Designing a nanobody against a gammaproteobacterial DNA repair protein

A leucine near the end of a helix, flanked by a glycine and a second leucine, marks this site on a DNA repair protein from Gammaproteobacteria. Another helix alongside offers both basic and nonpolar side chains. Every structure and outcome here is computed, with effects on binding inferred from models of the complex rather than measured.

Target, possibly a single domain: MSKPFTAAEESGYYLTTRPVSGDEILSMALGLIKRKFTRGKALTSPDASRDFLILKLAELEHECFCCLYLDNQHRVLQFESLFRGTIDGASVYPREVVKRALALNASAIIFAHNHPSGTADPSEADKFITQRLKQALGLLDIRVLDHFIVGGAEVMSFAEKGLL

Starting nanobody: QVQLQESGGGLVQAGGSLRLSCAASGTTGRIIIMGWYRQAPGKEREFVAAISIFLRTAYADSVKGRFTISRDNAKNTVYLQMNSLKPEDTAVYYCAVDVFRARAGTLDQYWGQGTQVTVSS

Here is the predicted structure of the unmutated complex.
Amino acid sequence: MSKPFTAAEESGYYLTTRPVSGDEILSMALGLIKRKFTRGKALTSPDASRDFLILKLAELEHECFCCLYLDNQHRVLQFESLFRGTIDGASVYPREVVKRALALNASAIIFAHNHPSGTADPSEADKFITQRLKQALGLLDIRVLDHFIVGGAEVMSFAEKGLL
Amino acid sequence: QVQLQESGGGLVQAGGSLRLSCAASGTTGRIIIMGWYRQAPGKEREFVAAISIFLRTAYADSVKGRFTISRDNAKNTVYLQMNSLKPEDTAVYYCAVDVFRARAGTLDQYWGQGTQVTVSS
Repeated sequence: MSKPFTAAEESGYYLTTRPVSGDEILSMALGLIKRKFTRGKALTSPDASRDFLILKLAELEHECFCCLYLDNQHRVLQFESLFRGTIDGASVYPREVVKRALALNASAIIFAHNHPSGTADPSEADKFITQRLKQALGLLDIRVLDHFIVGGAEVMSFAEKGLL
Repeated sequence: QVQLQESGGGLVQAGGSLRLSCAASGTTGRIIIMGWYRQAPGKEREFVAAISIFLRTAYADSVKGRFTISRDNAKNTVYLQMNSLKPEDTAVYYCAVDVFRARAGTLDQYWGQGTQVTVSS
């Protein structure tokens, strides 16, 4: 298939080359957001991180716990889905996150978790795992910058709510 | 093969002190975290204290202010100074270390055999 989008003359604008599906629009939006967070660009605002995580999690049809690994300049090193399904087994989560953070040489991490129910309210399990991860990563001087809960189009920030 | 040699356990009266040691050998990676866990009869193993390669520490609430963890990176040895011991501290104490191997991309945990600490009233 031909590419559905091409850059317009005005910077930051795009033209469609043909009718596009909703999935093509979402995929383009993810690509644009991902380019903002590619290696060589610093993460500069919570809104940019939130937009990236909302769009990335909107592709998922199931509940996931995800990690955005960042370097010391807050450039995105990697986005990964750590776990599928309901958050449990908290002792296993910290070890896997630490292993990946060390392998990627990450200095900071942002977590995201979606609620297919559409509510962005954190559960007690969400709060518990966040503290467990913060403690484990803190031993290694890796900062947890935020944990976002995505419920449909709603996003809750642990940092903004004082829950970090 | 990573091996952990624990020492320093024993019988002590309430209010007394003990110092546990655990020396790690045979590692081909970095020991990024060293720590202590304990298990009393009929109970689950519980976290006591940990110290990272950067000397950051964490303690269980039940031991804060009484126990002090330290490590000697040159000797790959972790210590647990246990002061003001209580009968509730009676347990088998296990040393654990987390070893990161960058080439393999692995983070593995190794456990000692445990050392008995008994605090009599």

Numbering runs sequentially along each chain, with no antibody scheme. All mutations are in the nanobody, and each candidate is built from and compared with the current lead, initially the starting design.

1. What comes of T106R and L107P in CDR3? T106 grazes target K99, while L107 rests against target R95, V98 and K99. Prediction: the pair is severely damaging. No reliable pose emerges. Proline may distort the loop and shrink its nonpolar contact, and arginine may be repelled by this basic helix.

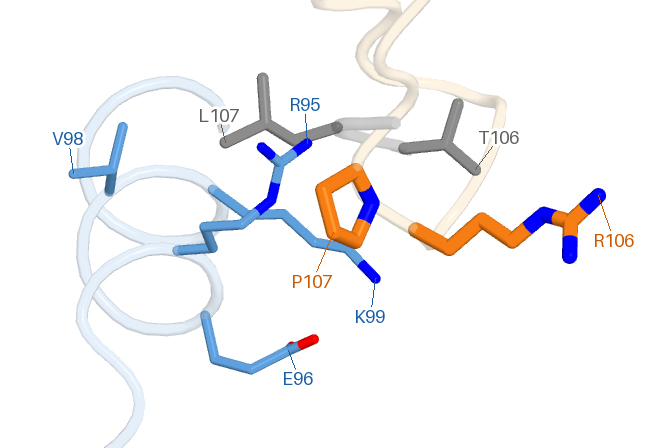
L107P and T106R near target R95, E96, V98 and K99, with old side chains gray, new ones orange and target residues blue. Only one of the repeated predictions is pictured each time, with dashes for its possible hydrogen bonds; the description keeps to bonds found in a majority of the models.

2. How do I32Y in CDR1 and S52A in CDR2 fare? I32 contacts target L140, and S52 lies against target L139, hydrogen bonding to its backbone. Prediction: they do heavy damage, leaving the binding geometry uncertain. Tyrosine may be too bulky here. Alanine cannot make the serine's hydrogen bond, but that loss need not be the cause.

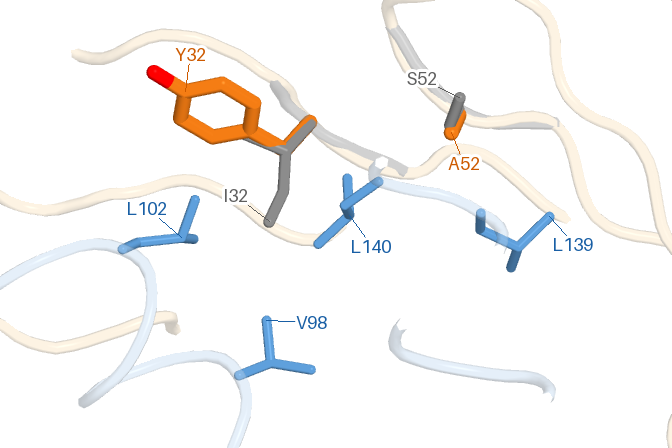
I32Y and S52A, overlaid on the earlier pose, with target V98, L102, L139 and L140.

3. What about R56V in CDR2 with D98N in CDR3? R56 leans on target L139 and forms a salt bridge with target D141, while D98 forms one with target R95. Prediction: this candidate is very damaging and has no dependable pose. Both replacements are neutral, so lost charge pairing is a likely reason, though the two bridges are not tested separately.

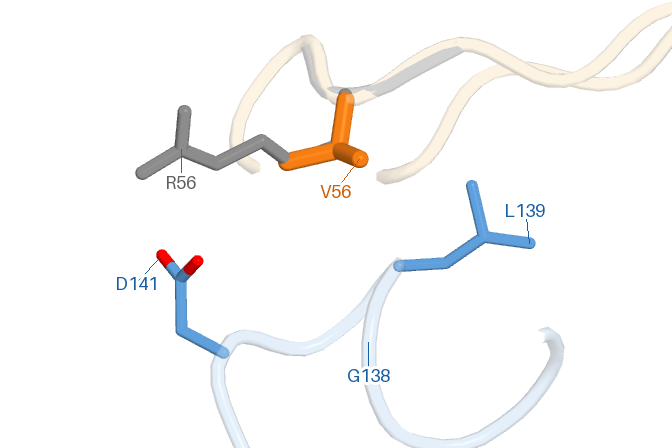
R56V, overlaid on the earlier pose, with target G138, L139 and D141.

4. How does CDR3 respond to L107W and Q109L? L107 covers target R95, V98 and K99, and Q109 also meets R95. Prediction: severe damage follows, and the nanobody cannot be placed with confidence. Tryptophan's broad ring may not fit where leucine nestles against the helix.

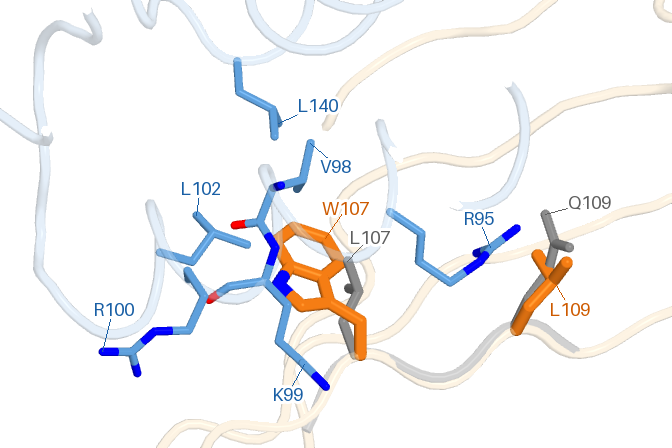
L107W and Q109L, overlaid on the earlier pose, with target R95, V98, K99 and L102.

5. What happens with F54H in CDR2 and F100Y in CDR3? F54 touches target L140, and F100 sits on target L102 and A103. Prediction: the change is damaging, with no trustworthy pose. Both replacements keep a ring but add polarity, which may suit these nonpolar partners poorly.

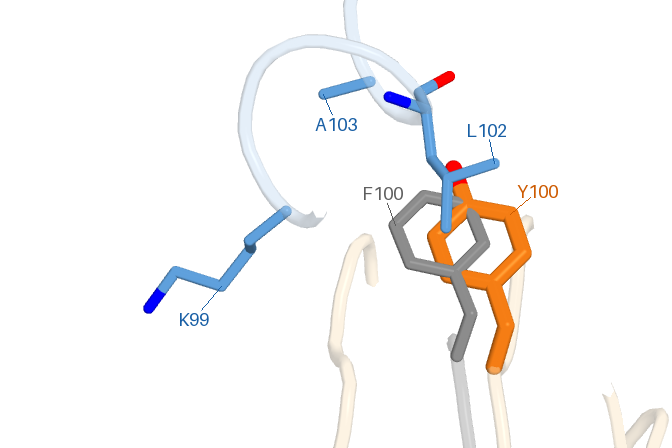
F100Y with target K99, L102 and A103.

6. Where do T57I in CDR2 and F100S in CDR3 take the design? T57 only brushes target L139, whereas F100 lies against target L102 and A103. Prediction: together they are highly damaging. No convincing complex forms, plausibly because small, polar serine leaves the F100 patch uncovered.

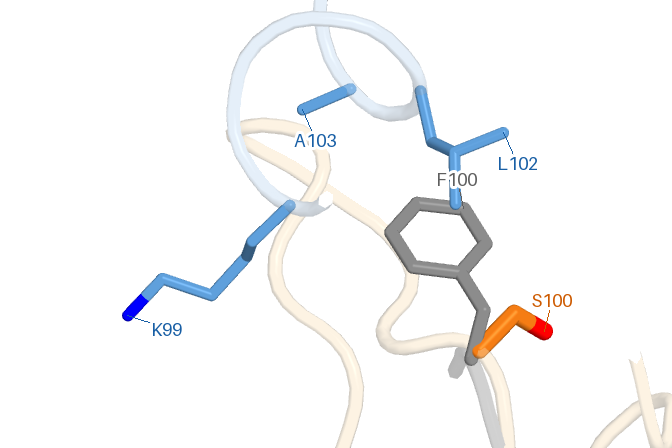
F100S, overlaid on the earlier pose, with target K99, L102 and A103.

7. What is the effect of S52I in CDR2 with G105V in CDR3? S52 contacts target L139 and bonds to its backbone, while G105 skims target K99. Prediction: the effect is severely damaging, and the pose is unresolved. Branched isoleucine may crowd L139, and valine may restrict a loop that glycine leaves flexible.

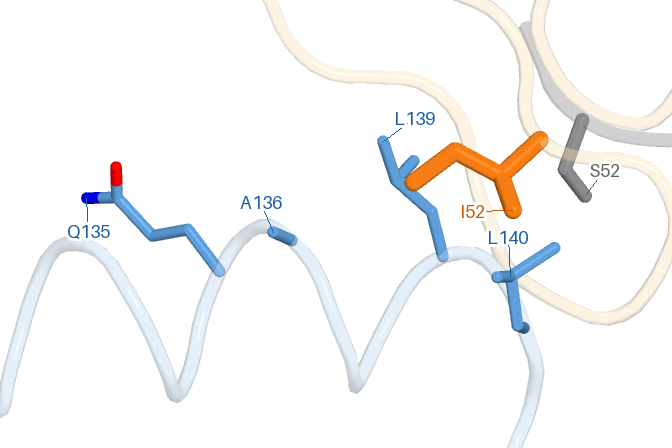
S52I, overlaid on the earlier pose, with target Q135, A136, L139 and L140.

8. How do F54R and A58L in CDR2 perform? F54 rests on target L140, and A58 hardly reaches target L139. Prediction: the combination is very damaging and yields no credible pose. Arginine puts a charge beside a nonpolar residue, which may be the difficulty, so this says little about leucine at 58 alone.

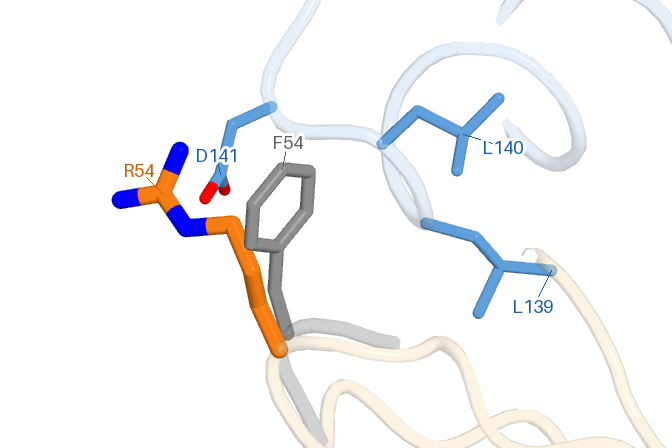
F54R, overlaid on the earlier pose, with target L139, L140 and D141.

9. What follows from F54S in CDR2 and F100L in CDR3? The phenylalanines contact target L140 and the target L102–A103 patch, respectively. Prediction: replacing both does severe damage, and no pose is well supported. Leucine stays nonpolar but may cover less of the helix, while serine could alter how CDR2 sits.

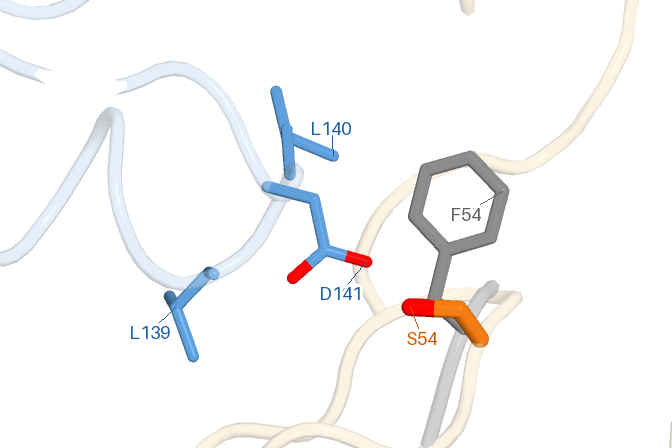
F54S, overlaid on the earlier pose, with target L139, L140 and D141.

10. How does the interface take I32V in CDR1 and S52G in CDR2? I32 meets target L140, and S52 both touches and hydrogen bonds to target L139. Prediction: the pair is advantageous, and this candidate becomes the current lead. V32 now contacts target L102, while G52 scarcely touches L139. Nanobody I33 gains packing against L139 and L140, and nanobody A50 against L139. The smaller residues seem to let the target's leucines settle against new neighbours, outweighing the lost hydrogen bond and the lost packing of nanobody F54 on L140 and Q109 on R95. Neither mutation can take sole credit.

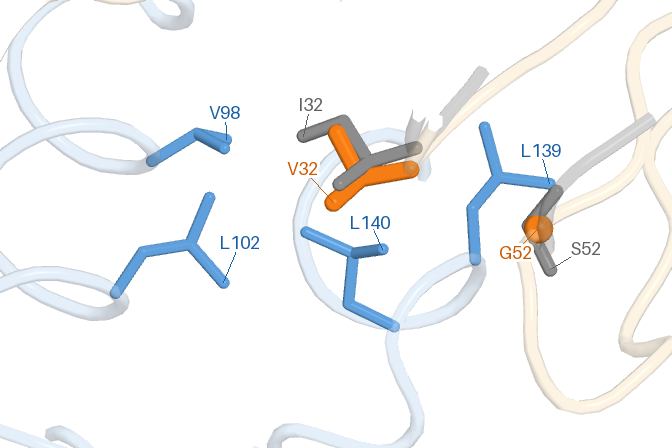
I32V and S52G with target V98, L102, L139 and L140.

11. What do I51L and G52P do in CDR2? Both I51 and G52 make only glancing contact with target L139. Prediction: they are highly damaging, and the model finds no reliable placement. Proline may bend the backbone and fill space that glycine leaves open.

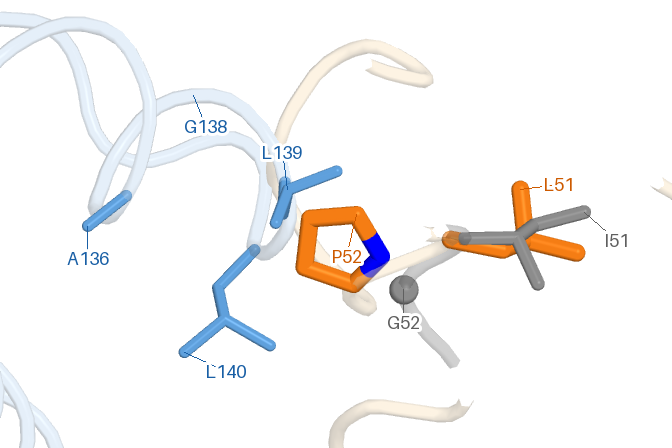
G52P and I51L, overlaid on the earlier pose, with target A136, G138, L139 and L140.

12. What results from A58L in CDR2 with G105E in CDR3? A58 just reaches target L139, and G105 just reaches target K99. Prediction: this candidate is advantageous and takes over as the current lead, carrying both mutations forward. L58 lies against target Q135 and L139, while E105 forms a salt bridge with target R100 and touches target A103. Longer side chains apparently turn marginal positions into useful ones, with nonpolar bulk by the leucine and negative charge by the basic helix. Their shares are unknown, but A58L also appears in candidate 8, suggesting that F54R or the earlier background is responsible there.

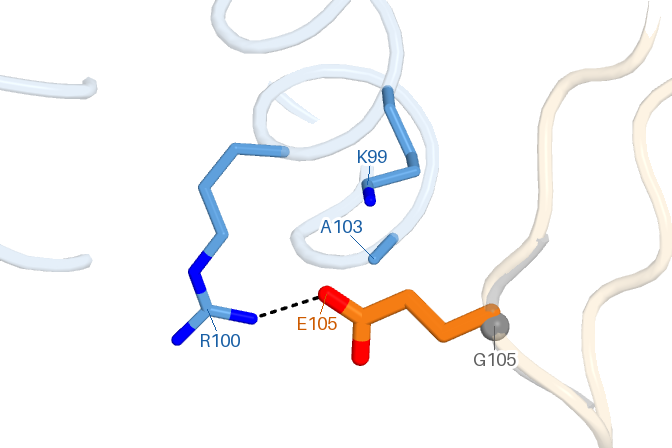
G105E with target K99, R100 and A103.

13. How do G52E and F54P in CDR2 turn out? G52 grazes target L139, and F54 now only skims target L140 and D141. Prediction: the damage is severe, with no dependable pose. Glutamate may force bulk and charge against L139, and proline may reshape the loop.

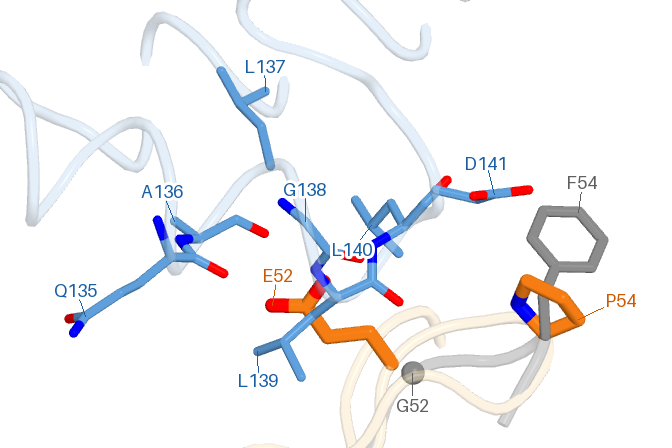
G52E and F54P, overlaid on the earlier pose, with target L139, L140 and D141.

14. What about L58E in CDR2 with L107W in CDR3? L58 contacts target Q135 and L139. L107 lies on target R95, V98 and K99, and in the current lead also makes a backbone hydrogen bond to R95. Prediction: this pairing is very damaging, and the geometry is left uncertain. Glutamate is probably a poor partner for L139, and tryptophan may again be too large, as suspected in candidate 4.

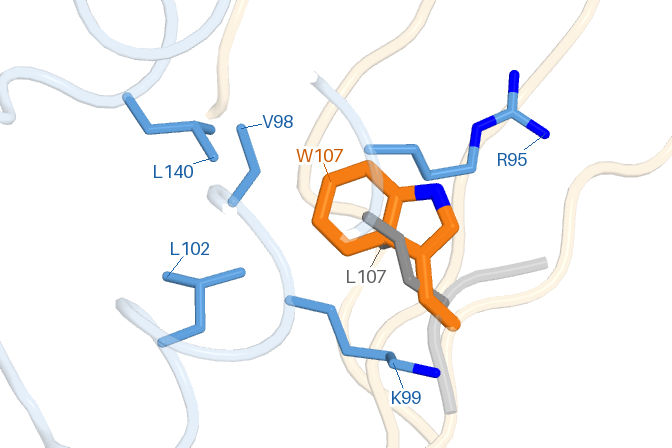
L107W with target R95, V98, K99 and L102.

15. How do I33M in CDR1 and I53V in CDR2 compare? I33 packs against target L139 and L140, which I53 only brushes. Prediction: the mutations are damaging. M33 and V53 keep the same partners, and nanobody F54 gains contact with target D141, so the contacts do not explain the decline. Flexible methionine may fit less snugly than isoleucine.

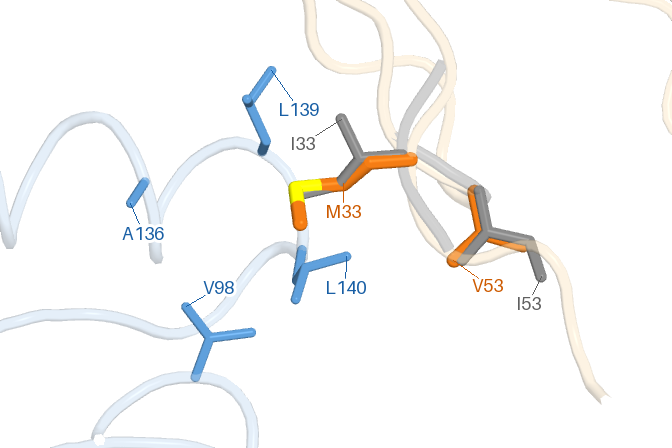
I33M and I53V with target V98, A136, L139 and L140.

16. What is the effect of F54W in CDR2 with F100L in CDR3? F54 lightly touches target L140 and D141, while F100 covers target L102 and A103. Prediction: severe damage results, and no credible pose emerges. F100L recurs from candidate 9, hinting that the ring at 100 matters, although position 54 changes in both.

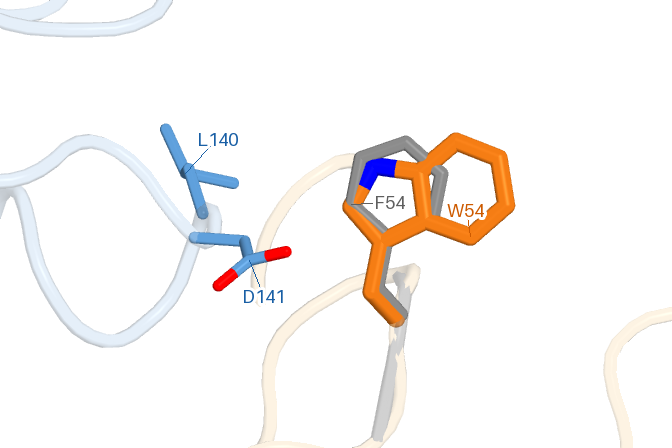
F54W, overlaid on the earlier pose, with target L140 and D141.

The best design is candidate 12, carrying I32V, S52G, A58L and G105E. It is predicted to be far better than the start, with moderate confidence in its modelled interface.

Final nanobody: QVQLQESGGGLVQAGGSLRLSCAASGTTGRIVIMGWYRQAPGKEREFVAAIGIFLRTLYADSVKGRFTISRDNAKNTVYLQMNSLKPEDTAVYYCAVDVFRARAETLDQYWGQGTQVTVSS

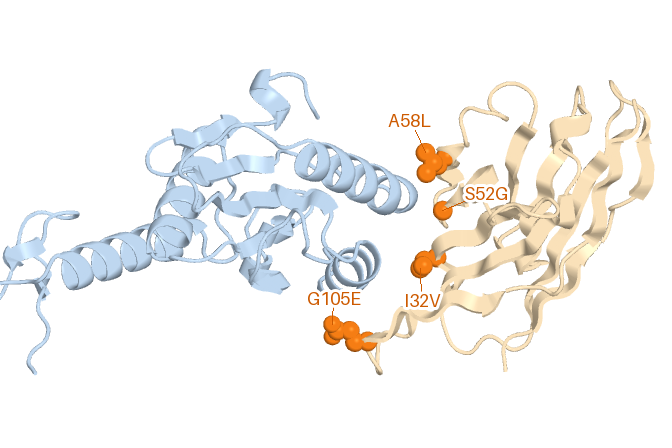
The final complex, with the target pale blue, the nanobody pale orange and side chains that differ from the start as orange spheres.

The predictions favor nonpolar cover for the target's leucines. Nanobody I33, A50, L58 and the stalk of R56 surround target L139, with I33 also reaching L140 and glycine at 52 apparently making room. On the other helix, nanobody V32 and F100 cover L102, F100 extends to A103, and L107 spans R95, V98 and K99. Complementary charges complete the modelled interface: nanobody R56 with target D141, D98 with R95, and E105 with R100.

The predictions argue against bulk at nanobody positions 32, 52 and 107, proline at 52, 54 or 107, negative charge at 58, and neutralizing 56 and 98 together. They also favor keeping F100 and, despite its slight final contact, F54. Because every candidate pairs two mutations, each single-position preference remains an inference.